# Mutating a nanobody against a Treponema toxin

The target was the toxin component of a Treponema toxin-antitoxin system, possibly just one domain of it.

Target sequence: MMVVHGKFEWDSNKNEINIKKHGLSFDAILEVFNDPYFIEKIDIEHSTLKEERLIGIGSLNGFVIITIVYTERDRTRLISSRLATKKEEAFYYEQRKNFNC

Starting nanobody: EVQLVESGGGLVQPGGSLRLSCAASGVTFRIYAAGWFRQAPGKGREFVATHRILSTIARTNYADSVKGRFTISRDNAGNSVYLQMNSLRAEDTAVYYCLFVLRDEADSWKLYYYWGQGTQVTVSS

Here is the predicted structure of the unmutated complex.
């Protein structure tokens, strides 16, 4: 079942799986996309000819770094979300230093 | 060598408008993002607006203090970024810096950051 939340959307079953697996509900992490330091790239390994998947890394509340897998359609469709790994968090803060030259 | 040329700053009365431009030359990598930051006297550099591009998708983000008043845009070729500033206030007085972020062709996590030299915006009666 597709849930629509403003400019975002997600499958309710994937949200339930994400909560069970990672402890995060998709509606709780939407603000990460408003992080001015949000970094995203194409997820080449998990993209198909018909669906380009993206990986984003950003901050929730300024301290919690979140990794999101999503795709873009008319809305941003969330696929999974979890806390960033230590490597991902370190990468995020390394890139953030470039904004404080 | 990437070079950024900023223009459009100046003196304007409260409630007025300015349009900042930033043109990049010497770009050899794909532009991932462009944006505007500002620095008021005695303060750190703060985020104003960004325009990120990945594949065919573009995203804009604004600082809360400028939402509804400022609009970031870019030309179709993507080598210029603009900031339309409306309903200007005294607290918008700052040096405005443009930023371009380029993505390496071989390593998608490798980003290159280029800053302009800044253009002064002064909002005063």
């Amino acid at each position: 079942m597709m849930v629509v939340h403003g400019k975002f959307e997600w499958d309710s079953n994937k949200n339930e799986i994400n909560i069970k697996k990672h402890g995060l509900s998709f509606d709780a992490i939407l603000e990460v996309f408003n992080d001015p330091y949000f970094i995203e790239k194409i997820d080449i390994e998990h993209s198909t000819l018909k669906e380009e998947r993206l990986i984003g890394i950003g901050s929730l509340n300024g301290f919690v770094i979140i990794t999101i897998v999503y795709t873009e359609r008319d809305r941003t469709r969330l696929i999974s979300s979890r806390l960033a790994t230590k490597k991902e968090e370190a990468f995020y803060y390394e890139q953030r230093k470039n904004f404080n030259c | 060598e990437v070079q950024l040329v900023e223009s459009g700053g100046g003196l304007v009365q409260p409630g007025g408008s300015l349009r900042l431009s930033c043109a990049a030359s010497g770009v050899t990598f794909r532009i991932y993002a462009a944006g505007w930051f500002r620095q008021a006297p005695g303060k750190g550099r703060e985020f104003v607006a960004t325009h990120r591009i990945l594949s065919t998708i573009a995203r804009t983000n604004y600082a809360d203090s400028v939402k509804g008043r400022f609009t970031i845009s870019r030309d179709n070729a993507g080598n210029s970024v603009y900031l339309q500033m409306n309903s200007l206030r005294a607290e918008d007085t700052a040096v405005y810096y443009c930023l371009f972020v380029l993505r390496d062709e071989a390593d998608s996590w490798k980003l290159y950051y280029y800053w302009g030299q800044g253009t002064q915006v002064t909002v005063s009666s």

The site combined strands, including Ile39 to Ile42 and Glu72, with neighbouring loops and a helical stretch carrying Phe91, Gln95, Asn98 and Phe99. Numbering is sequential along each chain, without an antibody scheme.

All structures and changes in binding here were predictions, not measurements. Each candidate mutated the running best, initially the starting nanobody, and replaced it only if predicted binding improved.

## Ala106 to Pro

Ala106, in CDR3, had no stable contact with the toxin. With proline, the modelled interface improved, giving a new running best. Pro106 packed on target Ile42 and made a backbone-to-backbone hydrogen bond with it, while binder Asp107 reached target Ile44. Proline restricts the backbone and may have steadied the loop.

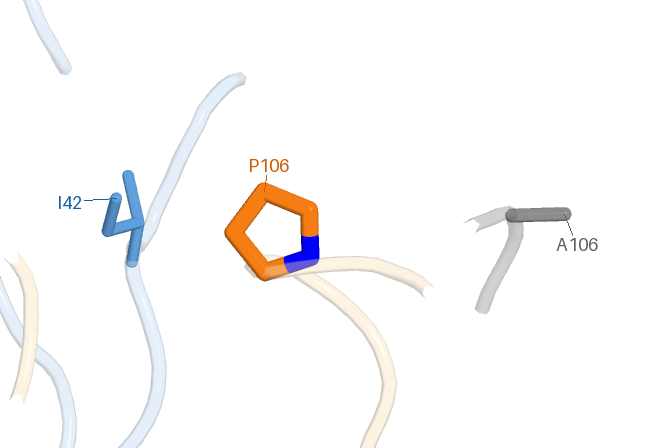
Ala106 to Pro beside target Ile42, with the old side chain gray, the new one orange and target residues blue. Here and below, any dashes link polar atoms that lie close in one sampled model; some don't hold up in repeat predictions, and the text doesn't count them.

## Arg52 to Tyr

Arg52, in CDR2, hydrogen-bonded to the backbone of target Asp35 and Phe38 and packed on Phe38. Predicted affinity fell with tyrosine, and no reliable pose emerged. A rigid, neutral ring probably could not replace arginine's several hydrogen-bond donors.

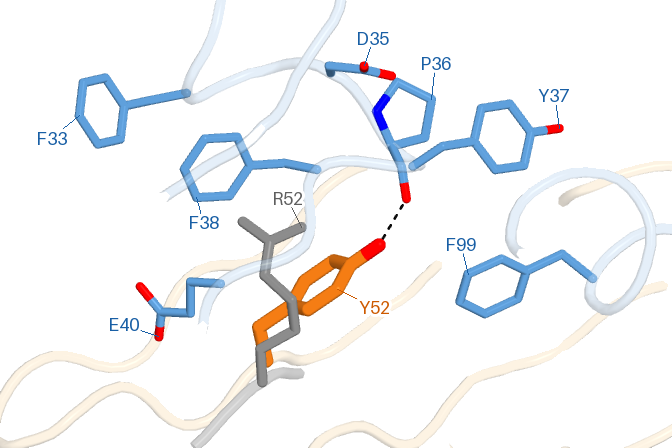
Arg52 to Tyr near target Asp35, Phe38 and Glu40.

## Pro106 to His and Tyr113 to Trp

Pro106 held target Ile42, while CDR3's Tyr113 hydrogen-bonded to target Gln95 and packed on Asn98 and Phe99. The modelled interface deteriorated sharply, leaving no trustworthy pose. Both replacements were bulkier, so crowding was plausible at either position.

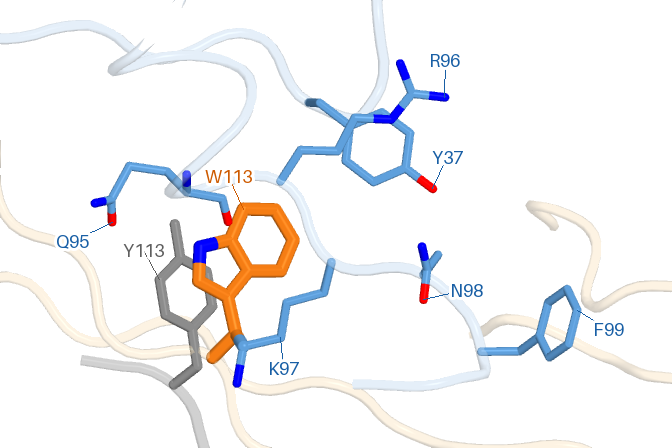
Tyr113 to Trp near target Gln95, Asn98 and Phe99.

## Arg103 to His and Tyr113 to His

CDR3's Arg103 hydrogen-bonded to the backbone of target Glu40 and packed on Lys41; Tyr113 touched target Gln95, Asn98 and Phe99. Predicted binding was essentially unchanged. His103 kept the backbone bond and His113 kept the packing on Asn98 and Phe99, suggesting that the lost Lys41 and Gln95 contacts were dispensable or offset by new hydrogen bonds elsewhere.

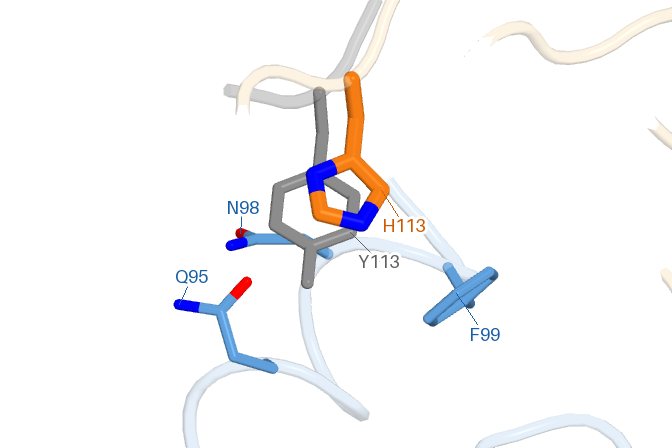
Tyr113 to His beside target Gln95, Asn98 and Phe99.

## Arg103 to Asn

Here Arg103, with its contacts to target Glu40 and Lys41, was mutated alone. The modelled interaction got weaker. Asn103 made no lasting contact, perhaps lacking the reach that let arginine and histidine bond to the backbone.

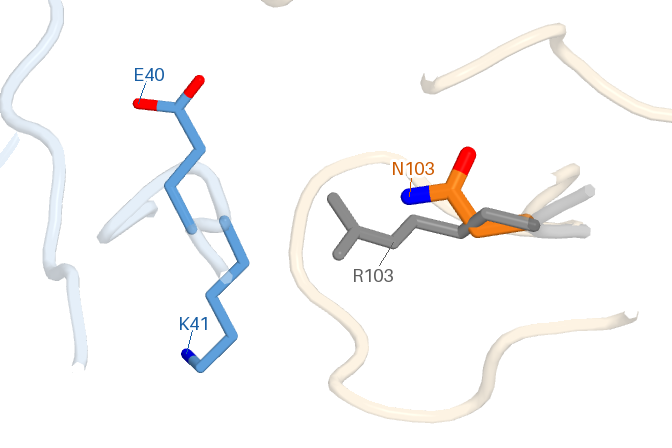
Arg103 to Asn near target Glu40 and Lys41.

## Thr56 to Ile and Tyr113 to Phe

Thr56, in CDR2, had no steady partner, and Tyr113 lay against target Gln95, Asn98 and Phe99. Predicted affinity rose, and both mutations were carried forward. Ile56 grazed target Glu72 and Arg73, while Phe113 kept the ring packing but lost the Gln95 hydrogen bond. That bond seemed expendable, though this candidate could not show which mutation helped.

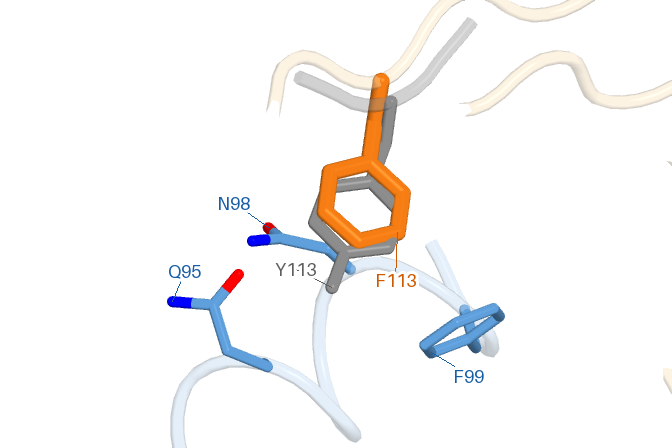
Tyr113 to Phe beside target Gln95, Asn98 and Phe99.

## Arg103 to Asp

Arg103 still contacted target Lys41 and the Glu40 backbone. With aspartate, predicted binding was greatly reduced, and the model found no convincing pose. Aspartate is short like asparagine, cannot donate a side-chain hydrogen bond, and may also have repelled Glu40.

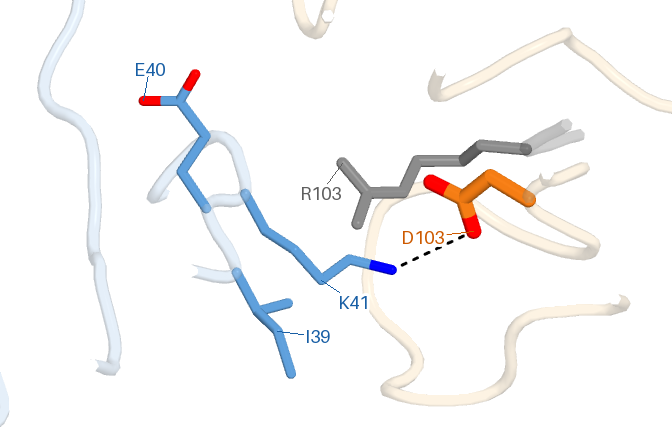
Arg103 to Asp near target Ile39, Glu40 and Lys41.

## Phe29 to Leu

Phe29, in CDR1, made no regular target contact. Leucine left predicted binding about the same. It also stayed off the toxin, as expected for a position outside the interface.

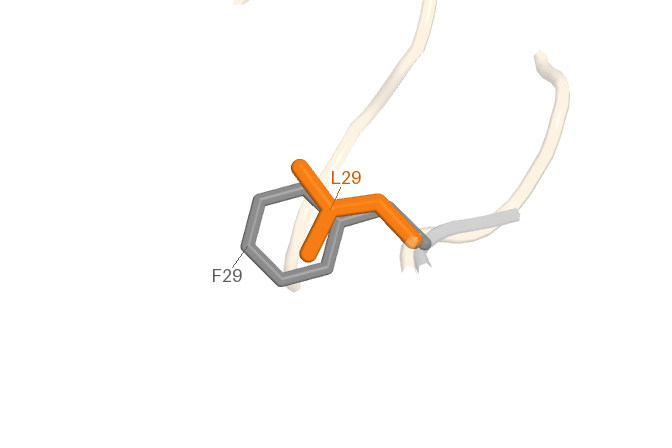
Phe29 to Leu, with no target residue close enough to draw.

## Asp104 to Glu and Leu111 to Arg

In CDR3, Asp104 had no stable contact and Leu111 only brushed target Ile39 and Gln95. The modelled interaction got stronger, making this the running best. Glu104 remained unengaged, but Arg111 packed on Ile39 and hydrogen-bonded to the target Glu40 backbone, while Arg103 lost its contacts. Arg111 apparently took over as donor, although neither mutation was tested alone.

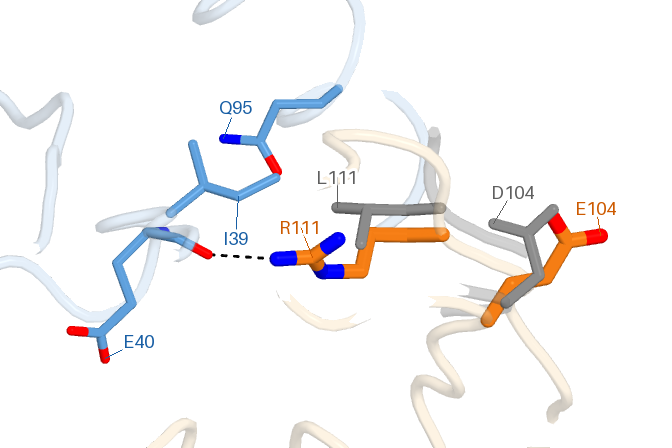
Leu111 to Arg and Asp104 to Glu, with target Ile39, Glu40 and Gln95.

## Pro106 to Ala

Pro106 packed and hydrogen-bonded against target Ile42. Restoring alanine made predicted affinity fall steeply. Ala106 kept both contacts, yet binder residues 56 and 57 lost backbone hydrogen bonds to target Glu72. The local contacts did not explain the drop; a looser loop may have shifted the pose.

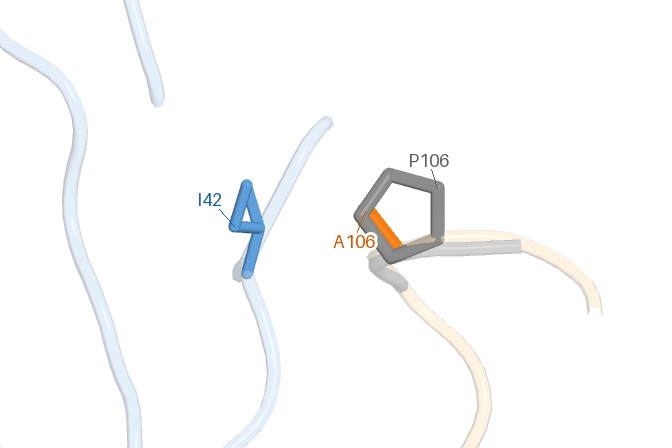
Pro106 to Ala beside target Ile42.

## Tyr32 to Ser and Ile57 to Leu

CDR1's Tyr32 hydrogen-bonded to the backbone of target Phe38 and Glu40 and packed on Glu40. CDR2's Ile57 packed on target Glu72 and bonded to it through its own backbone. The modelled interface deteriorated badly. Leu57 preserved its contacts, whereas Ser32 made none and binder Arg52 lost its salt bridge to Glu40. Losing tyrosine's reach was the likelier cause, though it was not isolated.

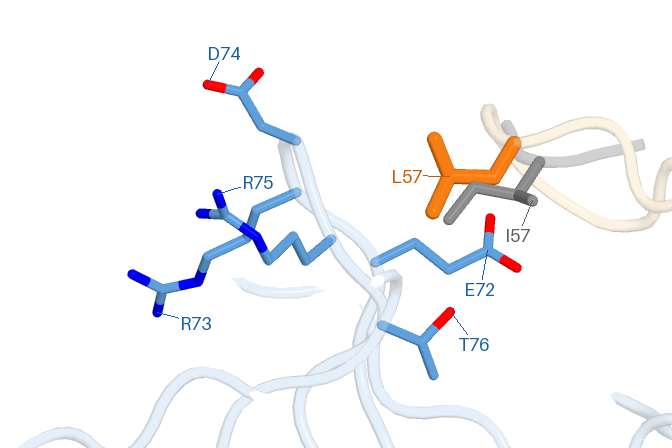
Ile57 to Leu near target Glu72, Arg75 and Thr76.

## Glu105 to Ser

Glu105, in CDR3, had no persistent target contact. Predicted binding was effectively unchanged with serine, which had none either. Charge at this position seemed to matter little.

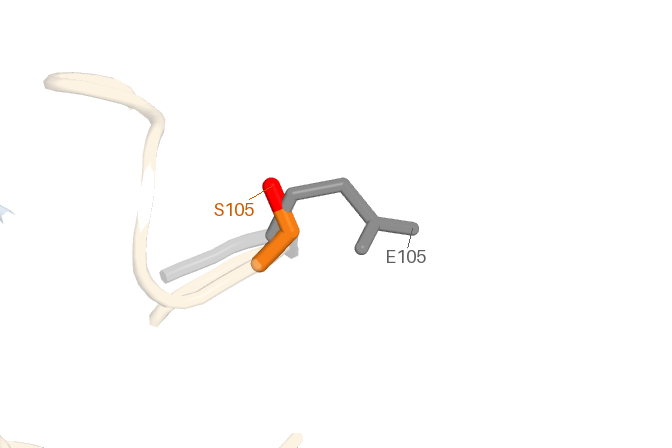
Glu105 to Ser, with no target residue within drawing range.

## Ala33 to Leu

Ala33, in CDR1, had no steady hold on the toxin. Predicted binding was improved by leucine, which joined the running best. Leu33 packed on target Phe99, probably filling space beside a ring that several hydrophobic binder residues already surrounded. Binder Arg52 also gained a hydrogen bond to the target Asp35 backbone.

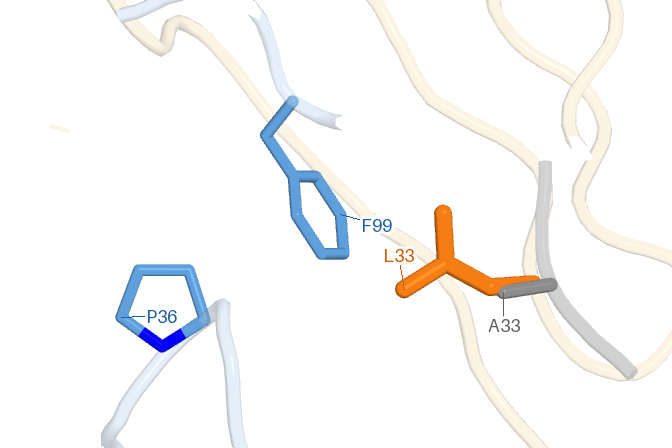
Ala33 to Leu near target Pro36 and Phe99.

## Ser55 to Pro and Asp107 to Asn

CDR2's Ser55 hydrogen-bonded to target Glu52, and CDR3's Asp107 packed on target Ile42 and Ile44. The modelled interaction got much weaker. Pro55, lacking any donor, packed on target Leu54 instead, and Asn107 traded its packing for a backbone hydrogen bond with target Lys41. Binder Leu54 also lost hold of Lys41 and Ile42. Either mutation could have disturbed this region.

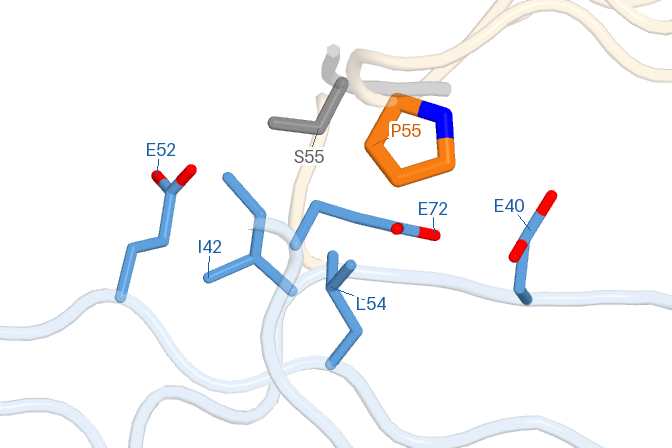
Ser55 to Pro near target Glu52 and Leu54.

## Pro106 to Ala, with Leu33 present

Pro106 still held target Ile42 by packing and a backbone hydrogen bond. This time alanine left predicted binding roughly unchanged, and proline stayed. Ala106 again kept both contacts, but no loss at target Glu72 accompanied it. Leu33 may have made the pose less dependent on a stiff loop, though prediction variability could also explain the difference.

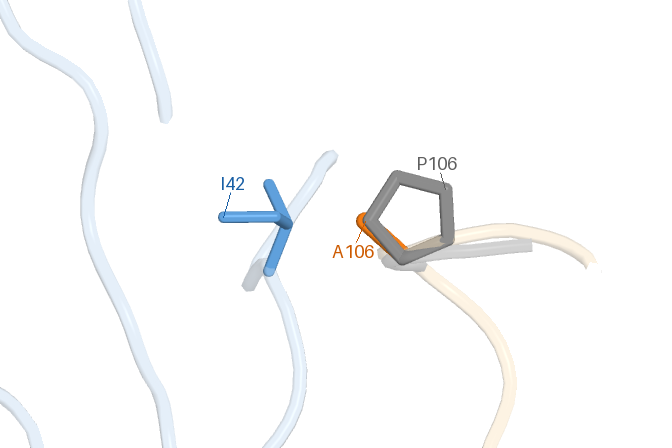
Pro106 to Ala next to target Ile42.

## Ile56 to Ser and Pro106 to Ala

Ile56 now packed on target Glu72 and bonded to it through its backbone, while Pro106 sat against target Ile42. Predicted affinity fell. Ala106 retained its contacts, but Ser56 had none, and backbone bonds involving binder Ile57 and Arg52 disappeared. Since Ala106 alone had just been tolerated, serine was the likelier cause; isoleucine's bulk may have kept CDR2 seated.

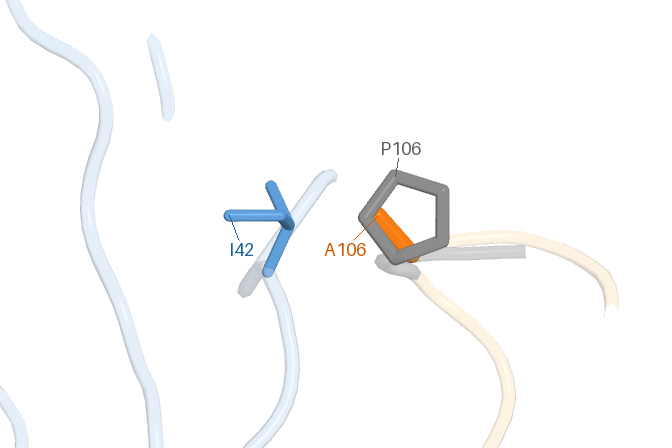
Pro106 to Ala, with target Ile42 drawn.

## Asp107 to Pro

Asp107 rested on target Ile42 and Ile44. Proline brought a large fall in predicted affinity and no dependable pose. A second consecutive proline may have forced CDR3 out of the shape that fitted there.

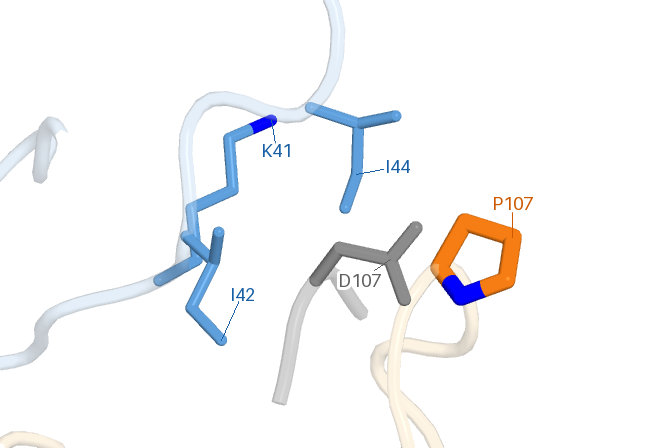
Asp107 to Pro near target Lys41, Ile42 and Ile44.

## Phe113 to Tyr

Phe113 packed on target Asn98 and Phe99. With tyrosine restored, predicted binding was about the same, so phenylalanine remained. The hydrogen bond to target Gln95 returned, while a few contacts elsewhere lapsed. The hydroxyl appeared optional, which pointed to Ile56 as the source of their earlier joint gain.

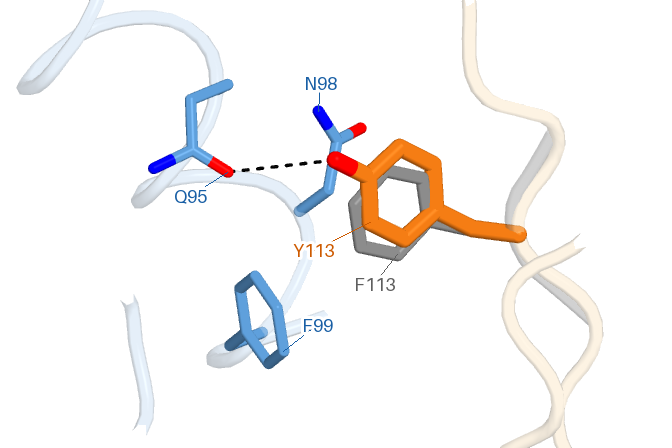
Phe113 to Tyr beside target Gln95, Asn98 and Phe99.

## Tyr32 to Asp and Arg111 to Leu

Tyr32 bonded to the backbone of target Phe38 and Glu40, and Arg111 to that of Glu40. The modelled interface deteriorated. Asp32 made no steady contact, and Leu111 merely skimmed target Ile39 and Gln95. Removing two donors from the same strand probably explained the loss, but their shares could not be separated.

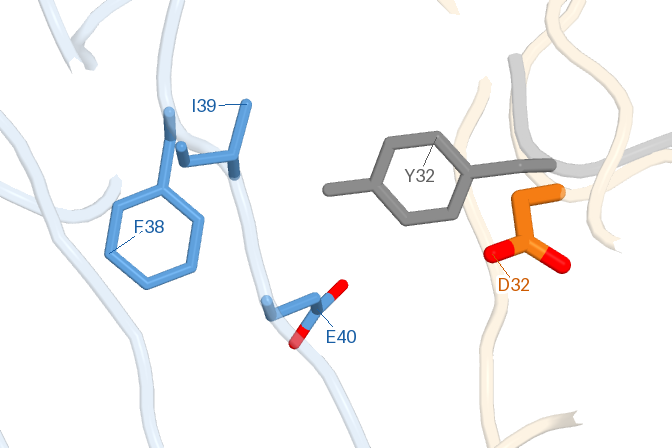
Tyr32 to Asp near target Phe38, Ile39 and Glu40.

## What the predictions favored

The overall best carried Ala33 to Leu, Thr56 to Ile, Asp104 to Glu, Ala106 to Pro, Leu111 to Arg and Tyr113 to Phe. Its predicted binding was greatly improved over the start, with a confidently modelled interface.

Final nanobody: EVQLVESGGGLVQPGGSLRLSCAASGVTFRIYLAGWFRQAPGKGREFVATHRILSIIARTNYADSVKGRFTISRDNAGNSVYLQMNSLRAEDTAVYYCLFVLREEPDSWKRYFYWGQGTQVTVSS

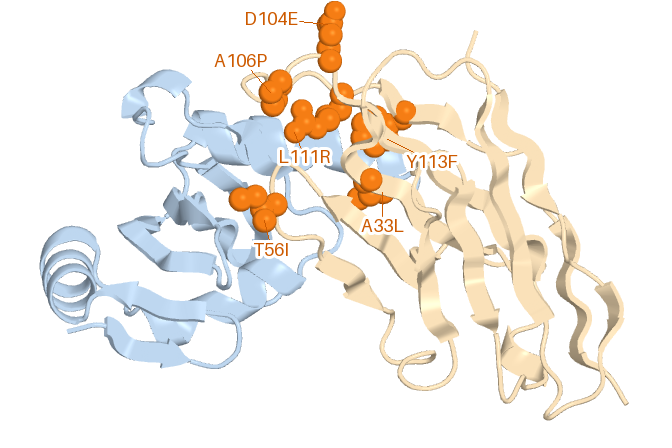
The final complex, with the target pale blue, the binder pale orange and mutated side chains as orange spheres.

The predictions favored long hydrogen-bond donors facing the target backbone from Phe33 to Glu40, supplied by binder Tyr32, Arg52 and Arg111. Around target Phe99 they favored hydrophobic packing, with leucine at binder position 33 and phenylalanine or tyrosine at 113. Near target Glu72 they favored Ile56, which bonded through its backbone alongside Ile57. Against target Ile42, Pro106 was the safer choice, although alanine was tolerated once Leu33 was present. Binder Trp109, on target Ile39 and Phe91 among others, and framework residues Phe37, Phe47 and Trp115 also lined the interface but were never varied.

The predictions disfavored tyrosine at binder position 52, proline at 107, and asparagine or especially aspartate at 103 while that residue contacted target Glu40. Short polar residues at 32 or 56, proline at 55, asparagine at 107, histidine at 106 and tryptophan at 113 warranted caution too, though each was seen only alongside another mutation.